Variants of a nanobody against a bacterial ERCC4 domain-containing protein

The target is an ERCC4 domain-containing protein from bacteria: MRIIADTREQRVFTFSKYDAEVERATLPTADYSLPGFQDRVGIERKELGDLVGCLMGANRERFEKELRRLSAYELKAVVIEASMRDVADGLYRSEMKPHAVLQSVLAFQVRYGVPFLFCGDRAGAEYTTFWLLAKFMREIEMRFKTATKVQAPAKEAAA

The starting nanobody, numbered sequentially along its chain, is: QVQLQESGGGLVQPGGSLRLSCAASGFTYSKSVMSWVRQAPGEGREWVSSIHIKAGITWYADSVKGRFTIARDNVKNTLYLLMDSLKSDDTAVYYCAKTTLLRGRLRFDYWGQGTQVTVSS

Predicted complex (target, then binder):
Amino acid sequence: MRIIADTREQRVFTFSKYDAEVERATLPTADYSLPGFQDRVGIERKELGDLVGCLMGANRERFEKELRRLSAYELKAVVIEASMRDVADGLYRSEMKPHAVLQSVLAFQVRYGVPFLFCGDRAGAEYTTFWLLAKFMREIEMRFKTATKVQAPAKEAAA
Amino acid sequence: QVQLQESGGGLVQPGGSLRLSCAASGFTYSKSVMSWVRQAPGEGREWVSSIHIKAGITWYADSVKGRFTIARDNVKNTLYLLMDSLKSDDTAVYYCAKTTLLRGRLRFDYWGQGTQVTVSS
């Protein structure tokens, strides 16, 4: 499976344990996408520190603009390289309270319809990113199979 | 006016090979999803393969994966299906189709006339 990693992503997943080929290209939004679906599929990767930083100050408005763009996507998620317990334990440098972090994440998930997935660690985020993309591609294939079995031949010939 | 014209069908022995062509006109070929769909005698239509022309991403039905190759020529606006290791159950009329794939909707909007492929010993 070919995966696009955004050229601005500094800590790119290699997907070395998976049947994947990584291409580097500029994406309009998010860090990972699929060829032909760059404006319809977007997976955003966040370390815990990055997530908390996105919820604070002027960064919050920029992050909300990104989530608003993602809200229209067919496949969208924020994959977080941490657990909910890591947030609750305050395992980040900011003074933002754990409750405020979790409340903001839940509010954004409801407001924008973008799933926030706490994947435990980097390996969990890589697993989740790969399989979300793979499941999306499988759904496309299944729709081709369904469409051909039920759809009649093309329109009648011209009179 | 969208026009799709298939060619390259014929009679072939099991294990043989064929290349189907589809000449396309009347739309922006490079931005399209193009498909091959087949219909065996007395059966419904079966999807075979698709390609996103710009991205070069391809999809294959399980029944043809590893044996068939979909390809494009963007200069000639032509779609190809390279069929290898042909079996008798590949016998069908093969259609080229312009396809819409958007927000969980998949439609085969325009079809060619079809080309007959017969695999018989």
């Amino acid at each position: 499976m070919r995966i696009i990693a955004d050229t601005r992503e500094q800590r790119v997943f290699t997907f070395s344990k998976y049947d994947a080929e990584v291409e580097r290209a500029t994406l309009p939004t998010a860090d990972y996408s699929l060829p032909g679906f760059q404006d319809r599929v977007g997976i955003e990767r966040k370390e815990l520190g990055d997530l908390v930083g996105c919820l604070m100050g002027a960064n919050r408005e920029r992050f909300e603009k990104e989530l608003r763009r993602l809200s229209a996507y067919e496949l969208k998620a924020v994959v977080i390289e941490a657990s909910m317990r890591d947030v609750a334990d305050g395992l980040y440098r900011s003074e933002m309270k754990p409750h405020a972090v979790l409340q903001s994440v839940l509010a954004f998930q409801v407001r924008y319809g973008v799933p926030f997935l706490f994947c435990g660690d980097r390996a969990g985020a890589e697993y989740t990113t790969f399989w979300l993309l793979a499941k999306f591609m499988r759904e496309i294939e299944m729709r081709f199979k369904t469409a051909t079995k039920v759809q009649a031949p093309a329109k009648e010939a011209a009179a | 006016q969208v026009q799709l014209q298939e060619s390259g069908g014929g009679l072939v022995q099991p294990g043989g090979s064929l290349r189907l062509s589809c000449a396309a006109s009347g739309f922006t070929y490079s931005k399209s999803v193009m498909s091959w769909v087949r219909q065996a005698p007395g059966e419904g239509r079966e999807w075979v393969s698709s390609i996103h022309i710009k991205a070069g991403i391809t999809w294959y039905a399980d029944s043809v994966k590893g044996r068939f190759t979909i390809a494009r020529d963007n200069v000639k606006n032509t779609l190809y299906l390279l069929m290898d290791s042909l079996k008798s159950d590949d016998t069908a009329v093969y259609y080229c189709a312009k396809t819409t794939l958007l927000r969980g909707r998949l439609r085969f909007d325009y079809w060619g006339q079809g080309t007959q492929v017969t695999v018989s010993s």

Nothing here has been measured; all structures and effects on binding are computed predictions.

Is W59→V, in the binder's CDR2, expected to increase affinity over the starting design, which serves as the reference? No; a large decrease is expected. The tryptophan lies against target F37, M137, I140 and F144, whereas the valine design has no reliably modelled pose. Valine is probably too small to span this hydrophobic patch.

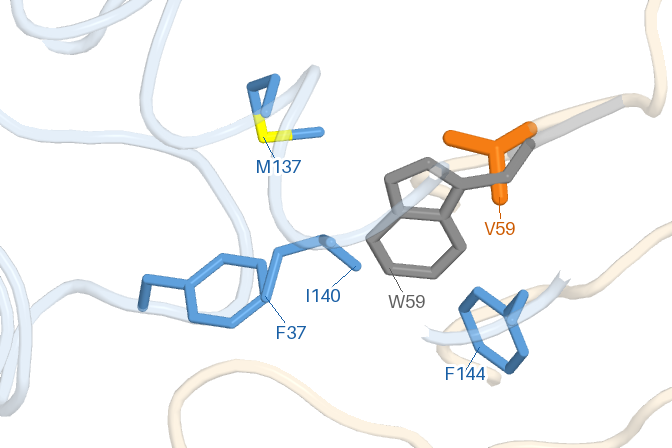
W59→V is overlaid on the reference pose, with the old side chain gray, the new one orange and target F37, M137, I140 and F144 blue. The close-ups each come from a single predicted structure, whose polar contacts are dashed; the discussion ignores those that don't recur across predictions.

Is the design with L106→Q, in CDR3, a stronger or weaker binder than the reference? Much weaker, by prediction. Leucine rests on target R143 and F144, and with glutamine the binder's placement becomes uncertain. A polar amide likely makes a poor partner for the phenyl ring.

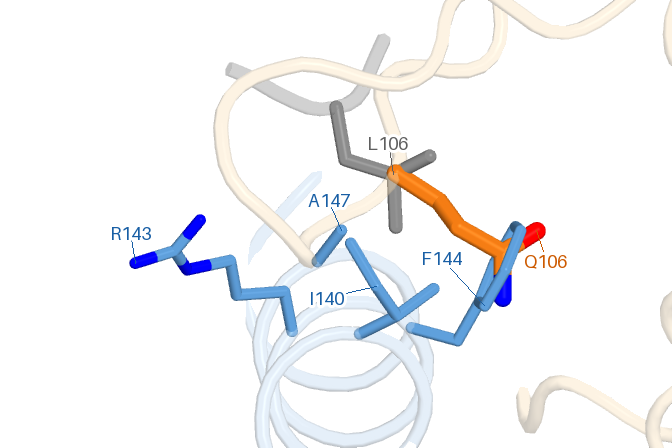
L106→Q is overlaid near target I140, R143, F144 and A147.

Does binding rise after the CDR3 mutations L102→Y and L106→K? No, predicted binding falls sharply. Binder L102 only grazes target R40 and E74, while L106 meets target R143 and F144. No dependable pose emerges. Lysine may be repelled by R143, but this design alone cannot apportion the loss.

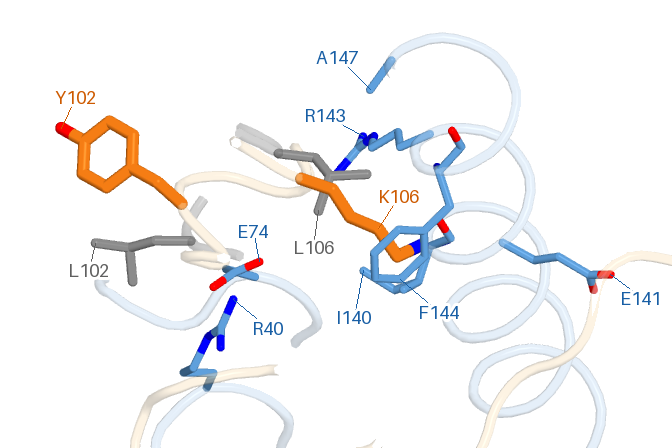
L102→Y and L106→K are overlaid near target R40, E74, R143 and F144.

Are S50→N and H52→G, both in CDR2, predicted to strengthen or weaken binding? To weaken it greatly. The serine touches target F144 and the histidine target G36; their replacements cannot be placed with confidence. Asparagine might crowd the ring, glycine might leave a gap, or both.

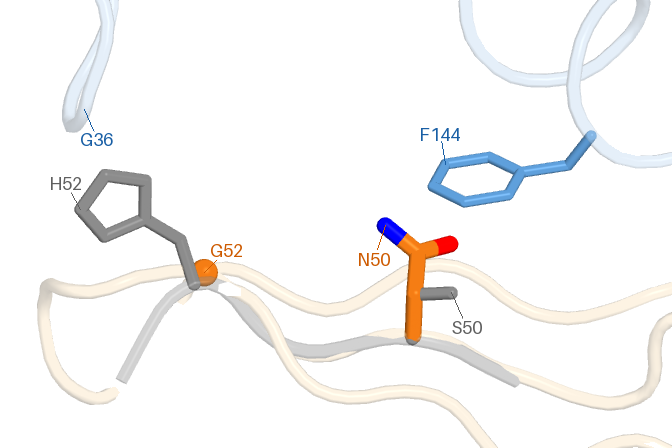
S50→N and H52→G are overlaid beside target G36 and F144.

With S50→I and I57→V in CDR2, would the binder hold the target more firmly? No, far less firmly, the prediction says. Binder S50 and I57 contact target F144 and M137 respectively, and the new arrangement is unresolved. Added bulk at 50 or shorter reach at 57 could each be responsible.

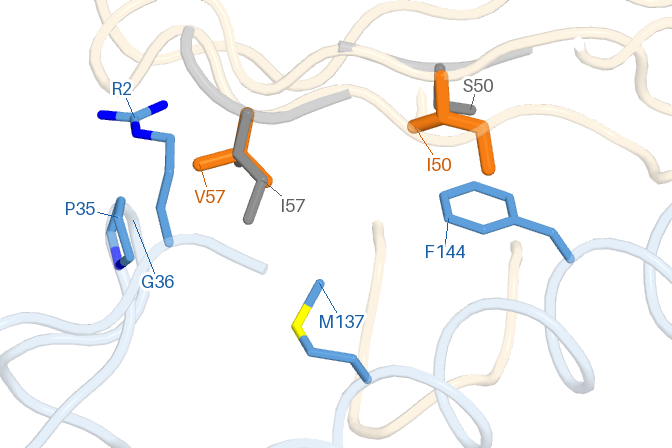
S50→I and I57→V are overlaid near target M137 and F144.

Does F108→S, in CDR3, favour or disfavour binding? It strongly disfavours predicted binding. The phenylalanine covers target F144, A147 and T148, and its backbone hydrogen-bonds to target Q151. The serine design has no trustworthy pose, plausibly because a small polar group cannot replace a ring lying along the helix.

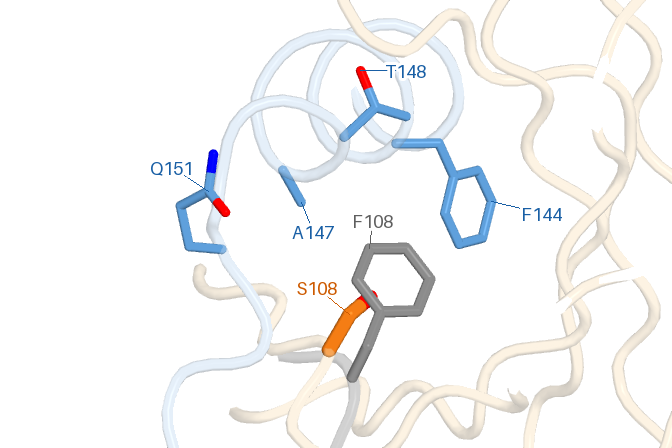
F108→S is shown with target F144, A147, T148 and Q151.

Is L106→K alone expected to increase affinity? No; a steep decrease is expected, so this mutation is harmful even without L102→Y. Leucine's fit against target R143 and F144 gives way to an uncertain pose. Together with the glutamine result, this suggests that the site prefers a nonpolar side chain.

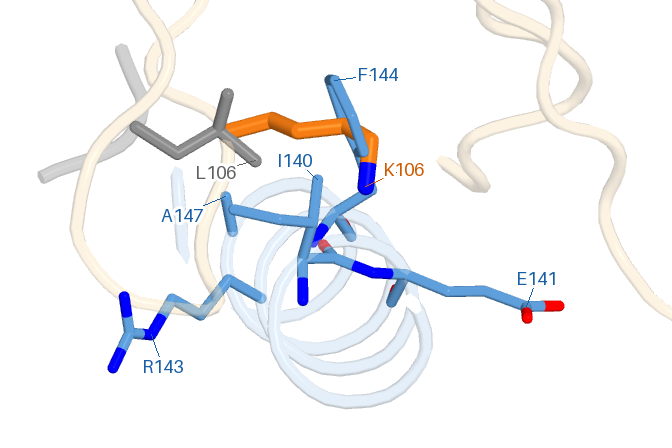
L106→K is overlaid near target I140, E141, R143 and F144.

Is the design with A55→G, in CDR2, a stronger or weaker binder than the reference? It is computed to be far weaker. Alanine sits against target P35 and hydrogen-bonds through its backbone to target R2; glycine's contacts cannot be established. Losing the methyl group may both remove packing and loosen the loop.

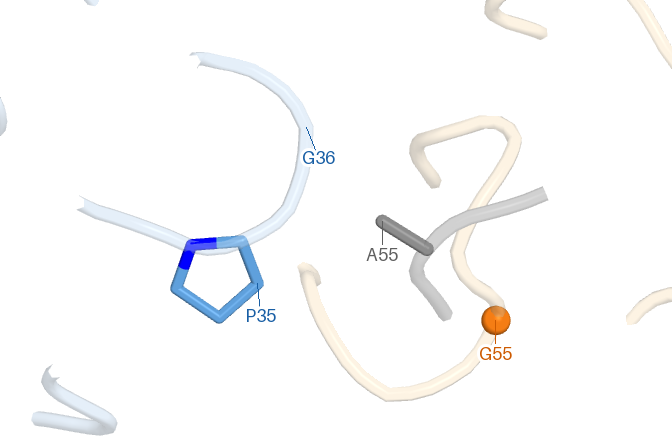
A55→G is overlaid beside target P35 and G36.

Does binding rise when A55→G is paired with R103→P in CDR3? No, predicted binding drops steeply. Binder R103 leans on target E74, bonds to it through its own backbone, and hydrogen-bonds to the backbone of target A72. No clear pose remains, but since A55→G is already very damaging, proline's share is unknown.

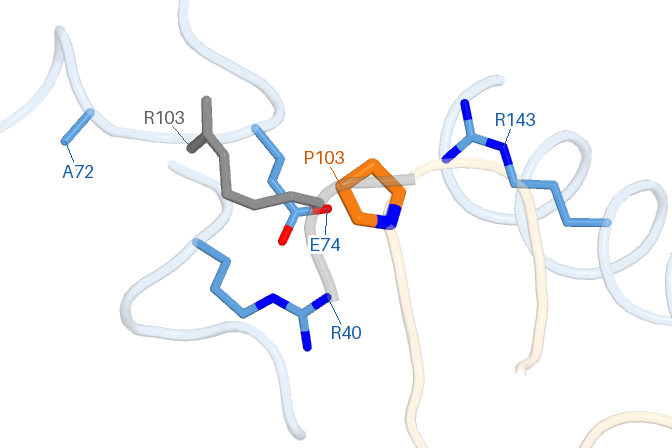
R103→P is overlaid near target R40, A72, E74 and R143.

Is L101→K, in CDR3, predicted to strengthen or weaken binding? To weaken it severely. Leucine nestles against target F37 and I140, with a backbone hydrogen bond to target R40. The lysine design cannot be positioned reliably, perhaps because it brings positive charge to a hydrophobic site beside an arginine.

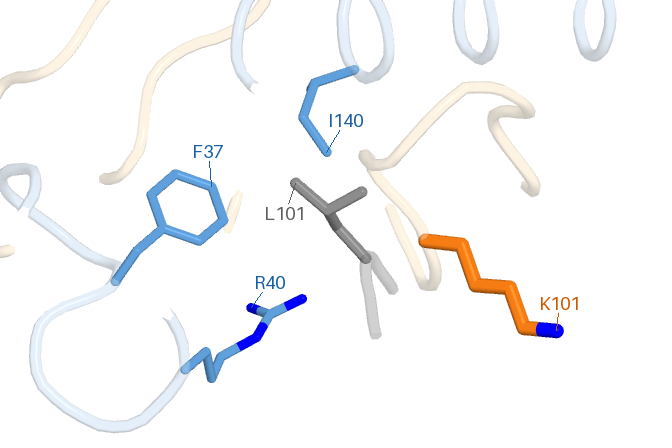
L101→K is overlaid near target F37, R40 and I140.

Would I53→Y in CDR2, together with R103→P, give a firmer hold on the target? No, the modelled hold is much looser. Binder I53 has no consistent target contact, R103 engages target A72 and E74, and the new pose is doubtful. Proline lacks both arginine's reach and a backbone NH, making it a suspect, though tyrosine could also disturb its own loop.

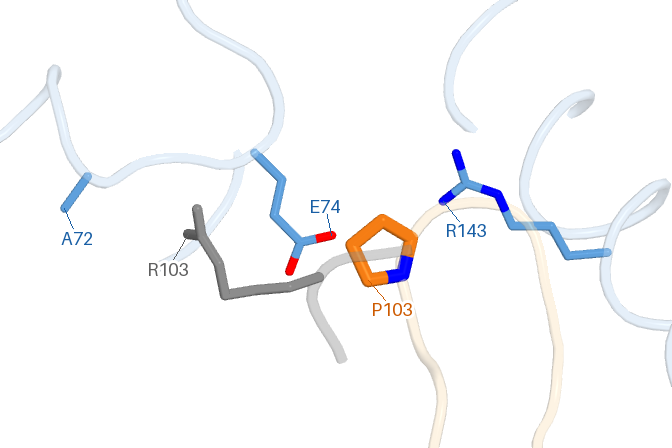
R103→P is overlaid beside target A72, E74 and R143.

Does A55→Q favour or disfavour binding? It is predicted to disfavour it, though less severely than glycine does. Alanine's contacts with target R2 and P35 again give way to an ill-defined pose. With both a smaller and a larger residue faring worse, a methyl group seems to suit this spot.

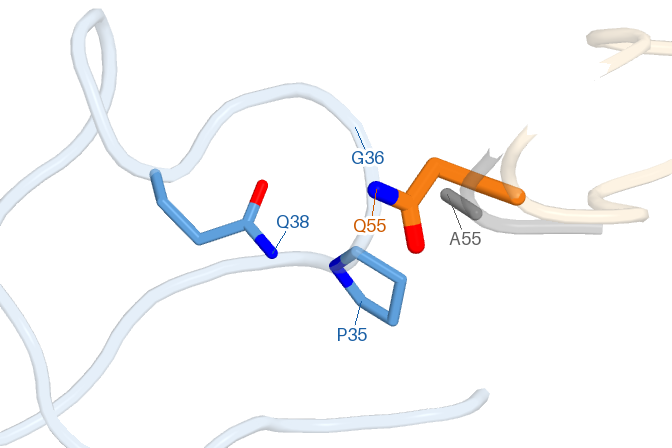
A55→Q is shown with target P35, G36 and Q38.

Is R105→G, in CDR3, expected to increase affinity? Yes, a large increase is expected, and this design becomes the reference. The arginine has no lasting target contact, and glycine only brushes target R143. Nearby, binder L101 gains packing against target F144, and binder L102 a backbone hydrogen bond to target R143. Framework V37, R45 and W47 lose contacts with target T148, Q151 and E141 respectively. Glycine may let the loop settle closer, or relieve repulsion between the two arginines.

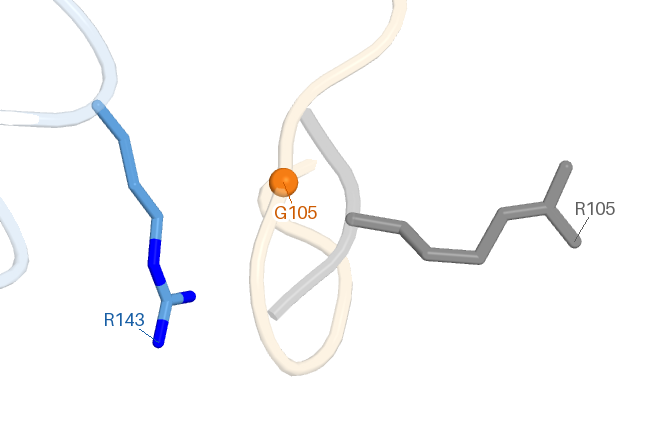
R105→G is shown beside target R143.

Is the design adding L101→I and L106→V a stronger or weaker binder than the new reference? Stronger, by prediction, and both mutations are carried forward with G105. Isoleucine keeps leucine's contacts with target F37, R40, I140 and F144. Valine still meets target R143 and F144, and adds packing against A147 and a backbone hydrogen bond to Q151. The three framework contacts return, while a salt bridge from binder D62 to target K145 is lost. These β-branched side chains may seat the loop better, but neither can be credited alone.

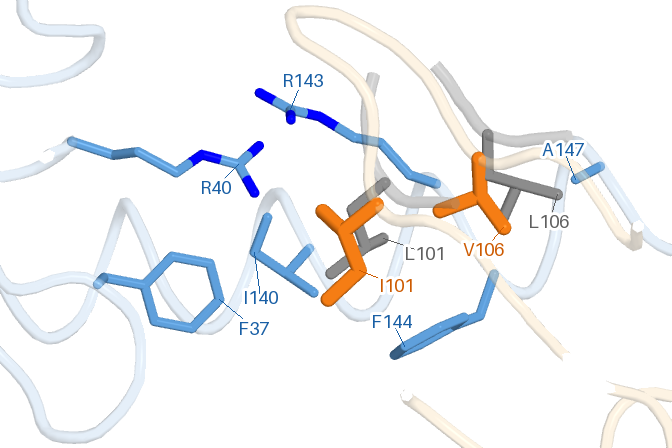
L101→I and L106→V are shown with target F37, R40, I140, R143, F144 and A147.

Does binding rise after V33→A in CDR1 and W59→S in CDR2? No, predicted binding falls far below the reference. The binder adopts a different pose, in which alanine scarcely reaches target F144, valine's former partner. Serine contacts target F144 and hydrogen-bonds to T148, but lacks tryptophan's contacts with target F37, M137, I140 and E141. Lost hydrophobic coverage is a likely cause, in keeping with W59→V, although both mutations may contribute.

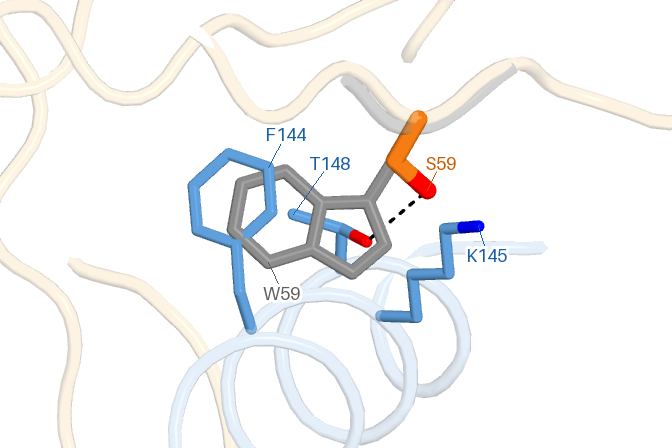
W59→S is shown near target F144, K145 and T148, with the old binder laid onto the new pose.

Is T99→S, in CDR3, predicted to strengthen or weaken binding? Neither; predicted binding stays about the same, and the reference keeps threonine. Serine only skims target F144, where threonine packs. Binder F108 gains contact with that ring as binder W59 loses it, so local readjustment may make up for the missing methyl group.

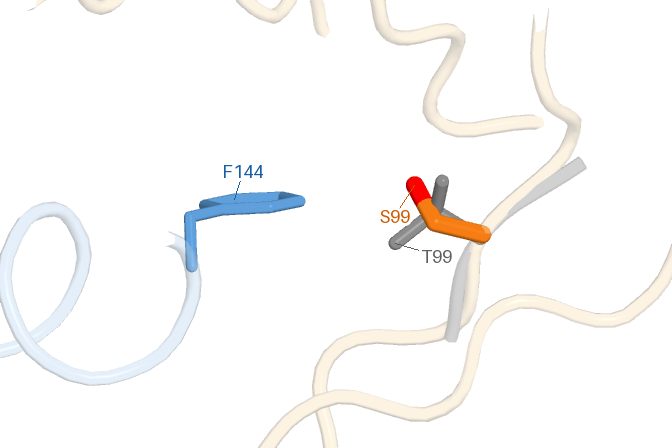
T99→S is shown beside target F144.

The best design overall carries L101→I, R105→G and L106→V, and is predicted to bind far better than the start: QVQLQESGGGLVQPGGSLRLSCAASGFTYSKSVMSWVRQAPGEGREWVSSIHIKAGITWYADSVKGRFTIARDNVKNTLYLLMDSLKSDDTAVYYCAKTTILRGGVRFDYWGQGTQVTVSS

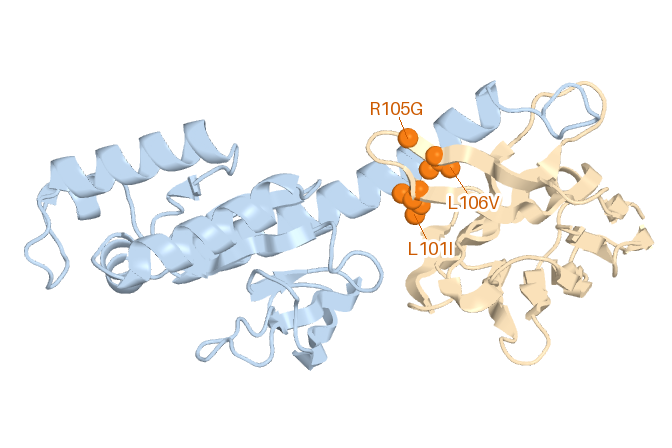
The final complex has the target in pale blue and the binder in pale orange, with side chains that differ from the start as orange spheres.

The predictions favour a binder that surrounds target F144 and covers the neighbouring F37, M137, I140 and A147 with nonpolar side chains. On the binder, that means large aromatics at 59 and 108 and aliphatic residues at 101 and 106, with isoleucine and valine the best pair tried. Glycine is preferred to arginine at 105, alanine suits 55, and either threonine or serine serves at 99. Framework V37, R45, W47 and W111 extend the modelled interface along the target helix and the loop beyond it, although none is varied here.

The predictions argue against shrinking binder W59 or F108, placing lysine at 101 or 106 or glutamine at 106, and exchanging A55 for glycine or glutamine. Binder V33, S50, H52, I57 and R103 also contact the target and seem worth keeping, with less certainty, since each is changed only alongside another mutation.